# An antibody Fv against a folate-pathway pyrophosphokinase

A phenylalanine on a beta strand offered a nonpolar patch in an otherwise largely acidic site. The target was 2-amino-4-hydroxy-6-hydroxymethyldihydropteridine pyrophosphokinase from Bacteroidota, and the binder was an antibody Fv. All structures and binding effects described here were inferred by computation, not observed in experiments.

Target sequence: MNTAIVMLGSNYNKEDNIEIAKAKLNEYFEILRESSLMHTEPIGQKYKTKFLNQAVQLFSDESARDTIRHFKNIENDLGRSAQTNIAGVVPIDIDLIFWNGKQKRSDYDKYDFVKQCVDEIIDRSKFKIQD

Starting design: VH: EVQLVESGGGLVQPGGSLRLSCAASGFTVSDSLMSWVRQAPGKGLEWVASIRAGYDTTDYADSVKGRFTISADTSKNTAYLQMNSLRAEDTAVYYCARVGEPFGPLDLWGQGTLVTVSS VL: DIQMTQSPSSLSASVGDRVTITCRASQDIESKLAWYQQKPGKAPKLLIYSASTLQSGVPSRFSGSGSGTDFTLTISSLQPEDFATYYCQQKYRRLFTFGQGTKVEIK

Backbone model:
């Protein structure tokens, strides 16, 4: 049994796409905790609309690779494509931040909104960060 | 010794309520996914509900949603099934089981408790 | 929802026979399947998990095979104590589904 913390982000149909993504995640994984939703300005010059973000904690009985494969499939199902990517439209991003307490993305250290969302979950759960 | 012991079954009229208990020993309920599975007389196995006790997250079969509530008291190492608005078709032996890994085999079962819903 | 269909619903066999029970899932469940034995008046007992992994303490005459949608439980040489009902079970998603069961009778 594996514990993951993931960040959800969307700049298009934001609330609907986050709820749909969580429903799809919940078909494969047990969602244990959710952070508050957080609005942020886009990062970089590619994206022109504000994002809505949320962290979730999951249990997965699959490998990290297969878990990420489900994330990619959900992103594609909600409309991720070369065309939306060029247009700066993100229906949904699902990023693995921690796996079994091991950090997988620098975003946690780099962006205040990632740290704030993830810390809401860490403070309320048995999840422990490993170095 | 690792075991599960169910209690609380009995005879109840339609529309009535019962609360089943599943006392665990030899392992920690708060670290486990616990499940209730029922079997009507002469019939097969039917999953009813599951709880990840340490997080209080639950799932229910459609046939019991809104009527049954699974819960756990981690200080007593015990899971519960509150059954309300009971119907004749809820008559069954109710088993408590631990959900194992990988991929959810039920690796530990209690001996079951009989619930009879009859006028 | 994923439906699990077992066949046959019952069978009779002699001691020493090779017995084969099948289970079909309504969609691809990879290898996320378990088999159980249940004797009359008793709780089910886990035999096989992950489609083919034998649970500790289960006799080696039991074996499982298959992946995707089609799965098989085999008893290589039926013994008198194998009189029971056998169930398959999946948990590919969050919900559990059992097959209807296969009753094995020994003559």
């Amino acid at each position: 049994m594996n514990t993951a913390i993931v960040m959800l982000g969307s700049n298009y149909n934001k609330e609907d796409n986050i709820e749909i993504a969580k429903a799809k995640l919940n078909e494969y994984f047990e969602i244990l905790r959710e952070s508050s939703l957080m609005h942020t300005e886009p990062i970089g010059q590619k994206y022109k609309t504000k994002f809505l973000n949320q962290a979730v904690q999951l249990f997965s009985d699959e490998s990290a690779r297969d878990t990420i494969r489900h994330f990619k499939n959900i992103e594609n199902d909600l409309g991720r494509s070369a065309q939306t990517n060029i247009a700066g439209v993100v229906p949904i991003d699902i990023d693995l931040i921690f796996w079994n307490g091991k950090q997988k993305r620098s975003d946690y250290d780099k962006y205040d909104f990632v740290k704030q969302c993830v810390d809401e979950i860490i403070d309320r759960s048995k999840f422990k960060i490993q170095d | 010794e690792v075991q599960l012991v169910e209690s609380g079954g009995g005879l109840v009229q339609p529309g009535g309520s019962l609360r089943l208990s599943c006392a665990a020993s030899g392992f920690t309920v708060s670290d486990s996914l616990m499940s209730w599975v029922r079997q009507a007389p002469g019939k097969g196995l039917e999953w009813v509900a599951s709880i990840r006790a340490g997080y209080d997250t639950t799932d229910y079969a459609d046939s019991v949603k809104g009527r049954f509530t699974i819960s756990a008291d981690t200080s007593k190492n015990t899971a519960y099934l509150q059954m309300n608005s009971l119907r004749a078709e809820d008559t069954a032996v109710y088993y408590c089981a631990r959900v194992g890994e990988p991929f959810g085999p039920l690796d530990l079962w209690g001996q079951g408790t009989l619930v009879t819903v009859s006028s | 929802d994923i439906q699990m269909t077992q066949s046959p619903s019952s069978l009779s066999a002699s001691v020493g026979d090779r017995v084969t029970i099948t289970c079909r899932a309504s969609q691809d469940i990879e290898s996320k399947l378990a088999w159980y034995q249940q004797k009359p008046g008793k709780a089910p007992k886990l035999l096989i998990y992950s489609a083919s992994t034998l649970q500790s303490g289960v006799p080696s005459r039991f074996s499982g095979s298959g992946s995707g949608t089609d799965f098989t439980l085999t008893i290589s040489s039926l013994q008198p104590e194998d009189f029971a009902t056998y169930y398959c079970q999946q948990k590919y998603r969050r919900l559990f589904t059992f097959g209807q069961g296969t009753k094995v009778e020994i003559k």

Binder residues carry H: for the heavy chain or L: for the light chain, and target residues have no prefix. Numbering runs sequentially along each chain. Each trial was made from the baseline, the best design up to that point, and its mutations were carried forward only if it outranked that baseline.

## The heavy-chain loops near Asp61 and Lys126

Trial 1 changed H:Phe103 to Asp in CDR-H3, where the ring had rested against Asp61 in a target loop. The variant ranked lower. It had no reliable pose, so its contacts could not be read. In this setting, losing the ring's contact may have cost more than a small acidic side chain could return.

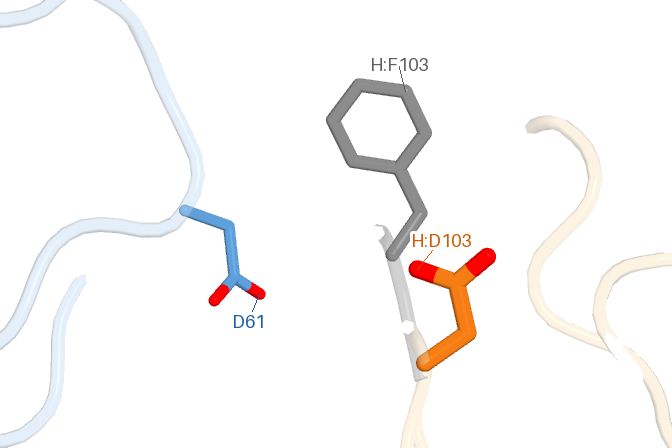
H:Phe103 to Asp beside Asp61, with the old side chain in gray, the new one in orange and the target's residues in blue. Only one of the repeated predictions is pictured each time, with dashes for its possible hydrogen bonds; the text counts only contacts that most of the models share.

Trial 2 combined H:Phe103 to Tyr with H:Gly104 to Asn. Both old residues met Asp61, the glycine only faintly. A weaker binder was expected, and its placement was uncertain. Tyrosine kept the ring, but the added hydroxyl or the loss of glycine's flexibility could have disturbed the loop.

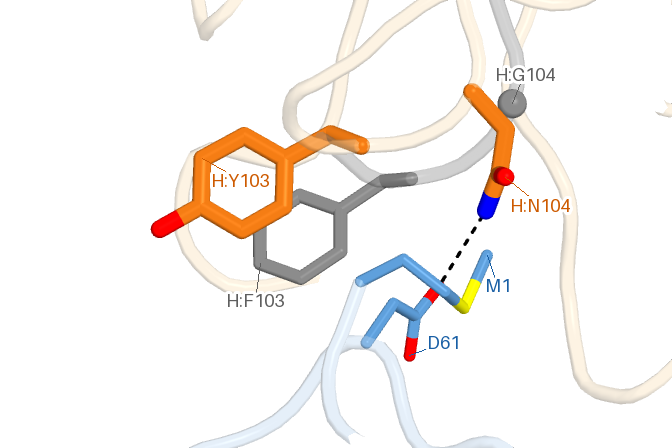
H:Phe103 to Tyr and H:Gly104 to Asn, with Met1 and Asp61.

In trial 3, H:Asp31 to Arg accompanied H:Phe103 to Asn. The CDR-H1 aspartate had grazed Lys126, while the phenylalanine lay on Asp61. This pair ranked below the baseline and did not dock convincingly. Arginine near a lysine might have been repelled, but its effect could not be separated from the loss of the ring.

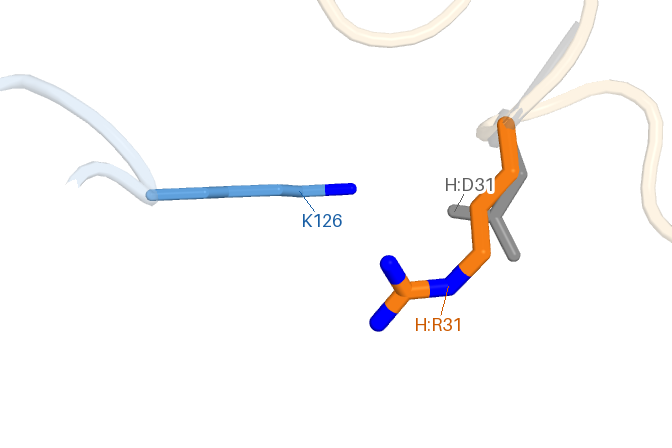
H:Asp31 to Arg near Lys126, with the variant laid onto the baseline's pose.

## CDR-L1 and Glu62

Trial 4 mutated L:Lys32 to Met. The lysine had lain against Glu62 and formed a salt bridge with it. The result was expected to be a weaker binder, with no dependable pose. Methionine has a similar reach but no charge, which suggested that the ion pair mattered.

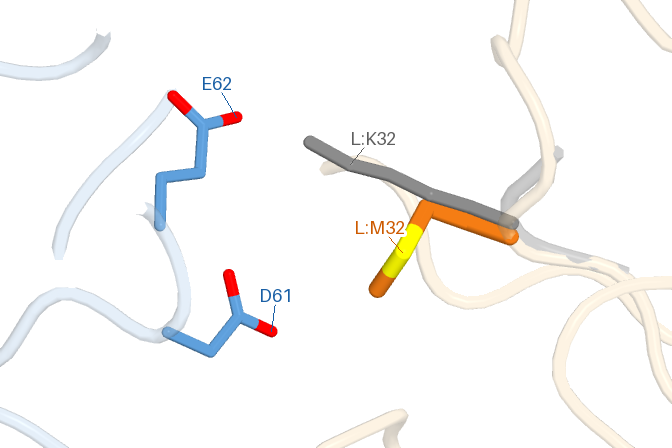
L:Lys32 to Met near Asp61 and Glu62, superposed on the baseline's pose.

## CDR-H2 on the target's strands

Trial 5 took H:Tyr55 to Gly. The tyrosine had covered Leu32, Arg33 and Phe59, with a backbone hydrogen bond to Arg33. The design ranked lower and could not be placed with confidence. Removing the side chain probably left the nonpolar patch uncovered.

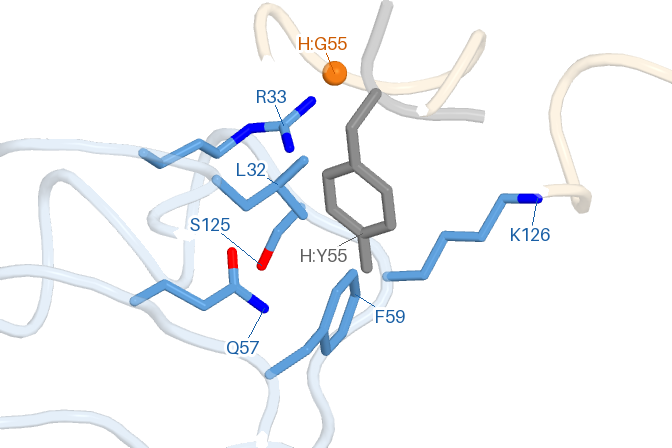
H:Tyr55 to Gly, with target residues including Leu32, Arg33 and Phe59.

Trial 6 paired H:Tyr55 to Asn, over the same patch, with H:Thr57 to Ser, where the threonine had hydrogen-bonded to Glu30. The expectation was a weaker binder. No clear pose emerged. Serine retained a hydroxyl, so the missing ring was the likelier cause, although neither substitution was tested alone.

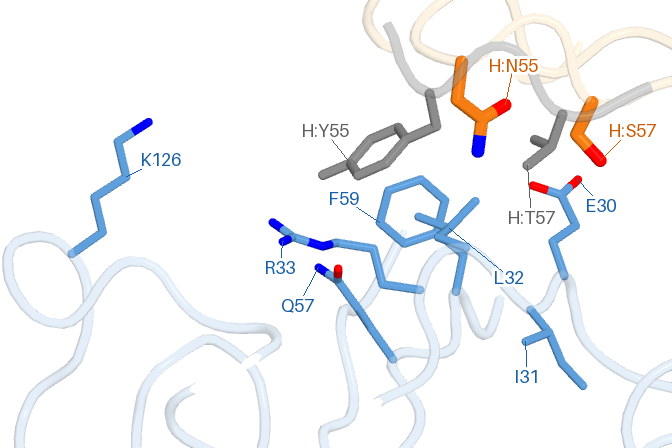
H:Tyr55 to Asn and H:Thr57 to Ser, near Glu30, Leu32, Arg33 and Phe59.

## The light chain at Glu62 and Glu27

Trial 7 returned to the salt-bridge partner of Glu62, changing L:Lys32 to Tyr. It ranked lower, and its position on the target was unresolved. Tyrosine can donate a hydrogen bond, but like methionine it is neutral, which again pointed to a need for positive charge.

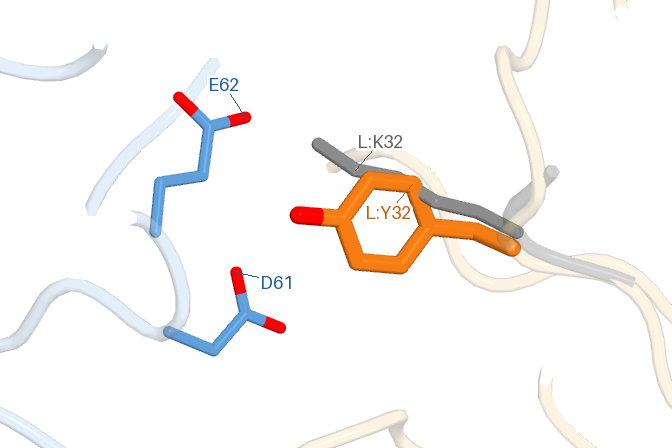
L:Lys32 to Tyr near Asp61 and Glu62, overlaid on the baseline's pose.

Trial 8 mutated L:Arg93 to Phe in CDR-L3. The arginine had leaned on the helical residues Glu27 and Tyr28, forming a salt bridge with the former and a hydrogen bond with the latter. This variant was expected to be a weaker binder and lacked a trustworthy pose. A ring might suit Tyr28, but it could not balance the charge on Glu27.

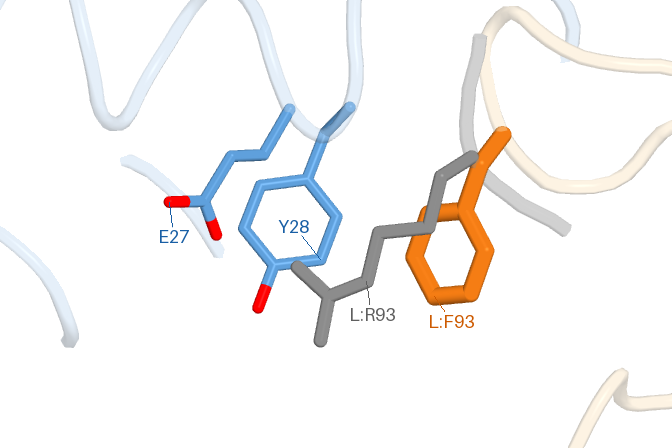
L:Arg93 to Phe beside Glu27 and Tyr28.

## The heavy chain at Glu30, Phe59 and Met1

Trial 9 made H:Arg52 to Ala together with H:Tyr55 to Ser. The arginine had contacted Phe59 and formed a salt bridge with Glu30, while the tyrosine covered Leu32, Arg33 and Phe59. The combination ranked lower, without a settled pose. Shortening both side chains presumably removed much of CDR-H2's hold on the strands.

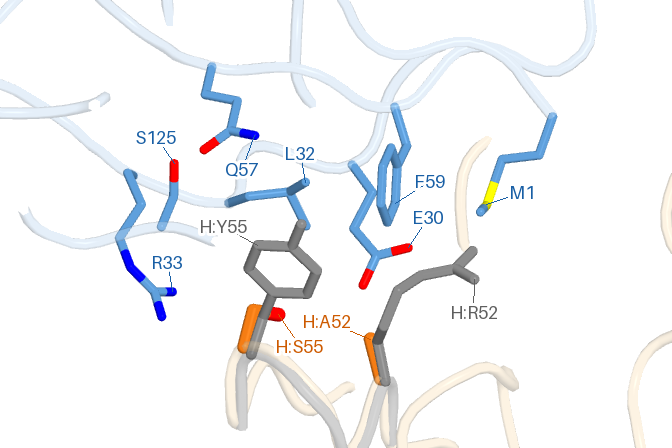
H:Arg52 to Ala and H:Tyr55 to Ser near Glu30, Leu32 and Phe59, laid onto the baseline's pose.

Trial 10 shortened H:Glu101 to Asp. This CDR-H3 glutamate had touched Met1 and hydrogen-bonded to its backbone. A weaker binder was expected, and the docking was doubtful. With the charge unchanged, a plausible explanation was that aspartate, one methylene shorter, could not reach as well.

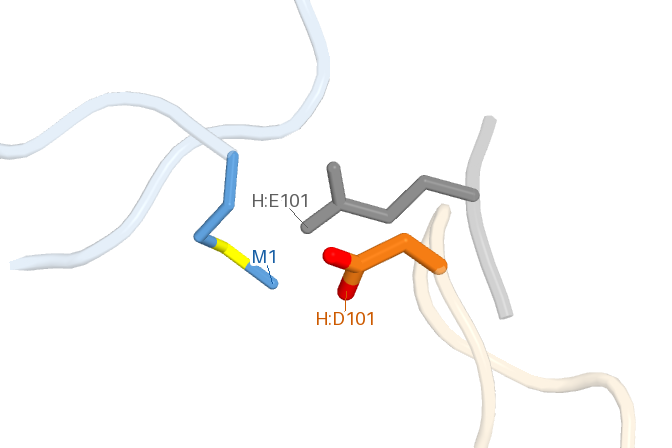
H:Glu101 to Asp next to Met1.

Trial 11 changed only H:Arg52 to Gln, at the residue lying across Glu30 and Phe59. It ranked beneath the baseline and yielded no firm pose. Glutamine is polar but shorter and uncharged, so it probably could not replace the salt bridge to Glu30.

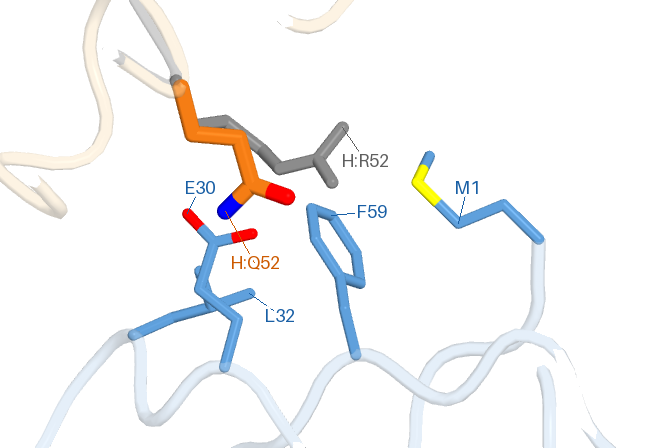
H:Arg52 to Gln near Met1, Glu30, Leu32 and Phe59, superposed on the baseline's pose.

## CDR-H2 and CDR-L3 from Asn26 to Leu32

Trial 12 combined H:Thr57 to Leu with L:Arg93 to Lys. The threonine had hydrogen-bonded to Glu30, and the arginine had engaged Glu27 and Tyr28. This design was expected to be a stronger binder and became the baseline. H:Leu57 traded the hydrogen bond for packing against Glu30 and Leu32. L:Lys93 still lay against Glu27 and Tyr28 and kept the salt bridge, but lost the hydrogen bond to Tyr28. Better nonpolar coverage with the charge preserved could explain the gain, though neither mutation could be credited alone.

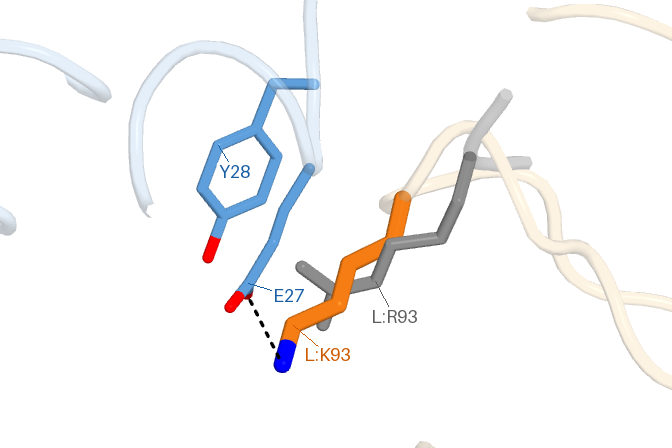
L:Arg93 to Lys beside Glu27 and Tyr28.

Trial 13 enlarged H:Tyr55 to Trp. In the new baseline, the tyrosine sat on Leu32 and Phe59. The variant ranked far lower, and no credible pose was found. Since smaller residues had also fared poorly, the position seemed to suit a ring of tyrosine's size, with the indole perhaps too bulky.

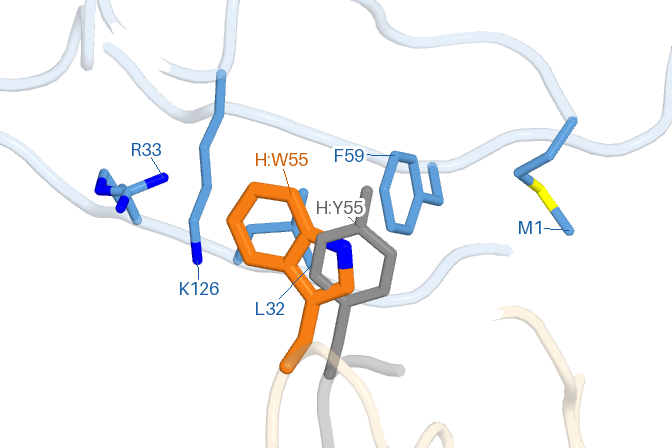
H:Tyr55 to Trp, with target residues including Met1, Leu32, Arg33 and Phe59.

Trial 14 mutated L:Arg94 to Lys. The arginine had stretched along Asn26 through Glu30, hydrogen-bonding to the Asn26 side chain and the backbones of Asn26 and Phe29, while its own backbone bonded to that of Glu27. The lysine variant was expected to be a much stronger binder and was carried forward. It kept those hydrogen bonds but no longer pressed against Phe29 or Glu30. Elsewhere, L:Lys91 gained a salt bridge with Asp61, and H:Asp59 came near the like-charged Glu30. The smaller charged tip may have let the Fv settle into a better position.

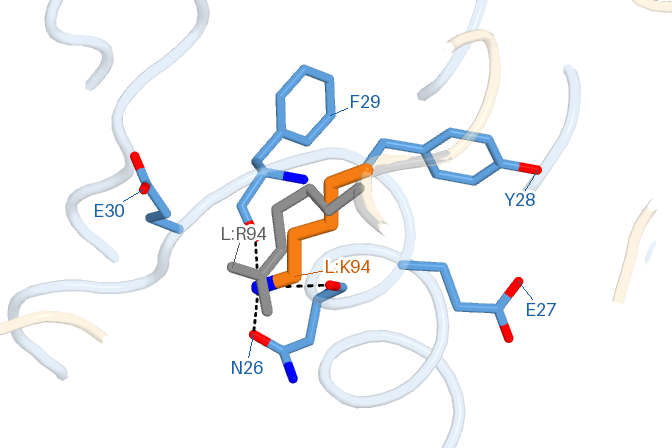
L:Arg94 to Lys along Asn26, Glu27, Tyr28, Phe29 and Glu30.

## The heavy chain around Asp61

Trial 15 changed H:Arg52 to Tyr. By then the arginine contacted Met1 and Glu30 and formed salt bridges with both Glu30 and Asp61. The ranking fell far below the baseline's, and the pose was unreliable. As with alanine and glutamine, a neutral residue probably left those carboxylates without their partner.

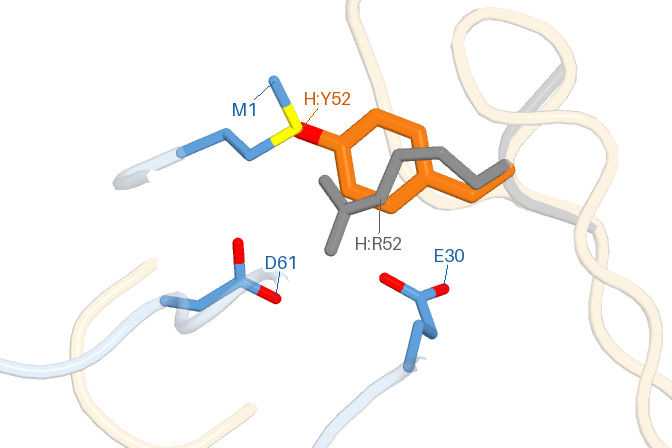
H:Arg52 to Tyr near Met1, Glu30 and Asp61, overlaid on the baseline's pose.

Trial 16 repeated H:Phe103 to Asp on the current baseline, where the ring only brushed Asp61. The variant ranked higher and was kept. The backbone of H:Asp103 hydrogen-bonded to that of Asp61, although its side chain lay near the acidic Glu62 and Asp66. H:Arg52 gained packing on Phe59 and lost it on Glu30, while retaining that salt bridge. The ring apparently had less to contribute than in trial 1, and removing it may have allowed a closer backbone approach. The contacts did not explain why a negative charge was tolerated.

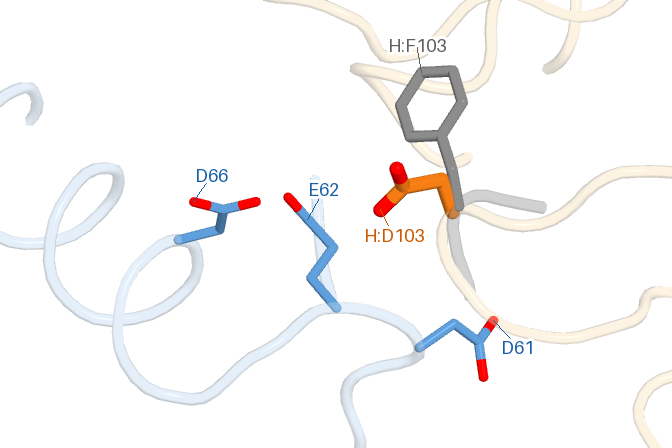
H:Phe103 to Asp with Asp61, Glu62 and Asp66.

## The resulting complex

The best design carried H:Thr57 to Leu, H:Phe103 to Asp, L:Arg93 to Lys and L:Arg94 to Lys. It ranked far higher than the start, and its predicted interface was moderately confident.

Final design: VH: EVQLVESGGGLVQPGGSLRLSCAASGFTVSDSLMSWVRQAPGKGLEWVASIRAGYDLTDYADSVKGRFTISADTSKNTAYLQMNSLRAEDTAVYYCARVGEPDGPLDLWGQGTLVTVSS VL: DIQMTQSPSSLSASVGDRVTITCRASQDIESKLAWYQQKPGKAPKLLIYSASTLQSGVPSRFSGSGSGTDFTLTISSLQPEDFATYYCQQKYKKLFTFGQGTKVEIK

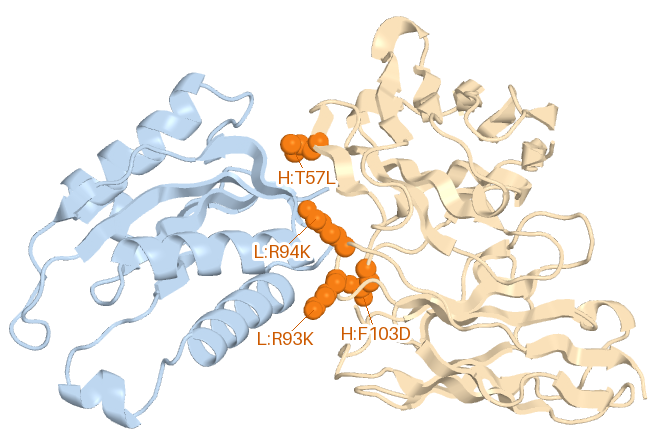
The whole final complex, with the target in pale blue, the binder in pale orange and the side chains that differ from the start as orange spheres.

## What this target wants from a binder

The predictions favored positive side chains facing the target's carboxylates: H:Arg52 at Glu30 and Asp61, L:Lys32 at Glu62 and Asp66, and L:Lys93 at Glu27. Every variant that neutralized one of these ranked lower. At L:94, lysine was strongly preferred to arginine for hydrogen bonding to Asn26 and the nearby backbone.

Over Leu32 and Phe59, the predictions favored H:Tyr55, with leucine beside it at H:57, although that leucine was only tested alongside another mutation. They also preferred the reach of H:Glu101 toward Met1. The changes to avoid were removing those positive charges, shrinking or enlarging the tyrosine, and shortening the glutamate.

Aspartate at H:103 was favored only after the other mutations were in place. Its new hydrogen bond ran through the backbone, so it offered little support for adding more negative charge against this acidic surface.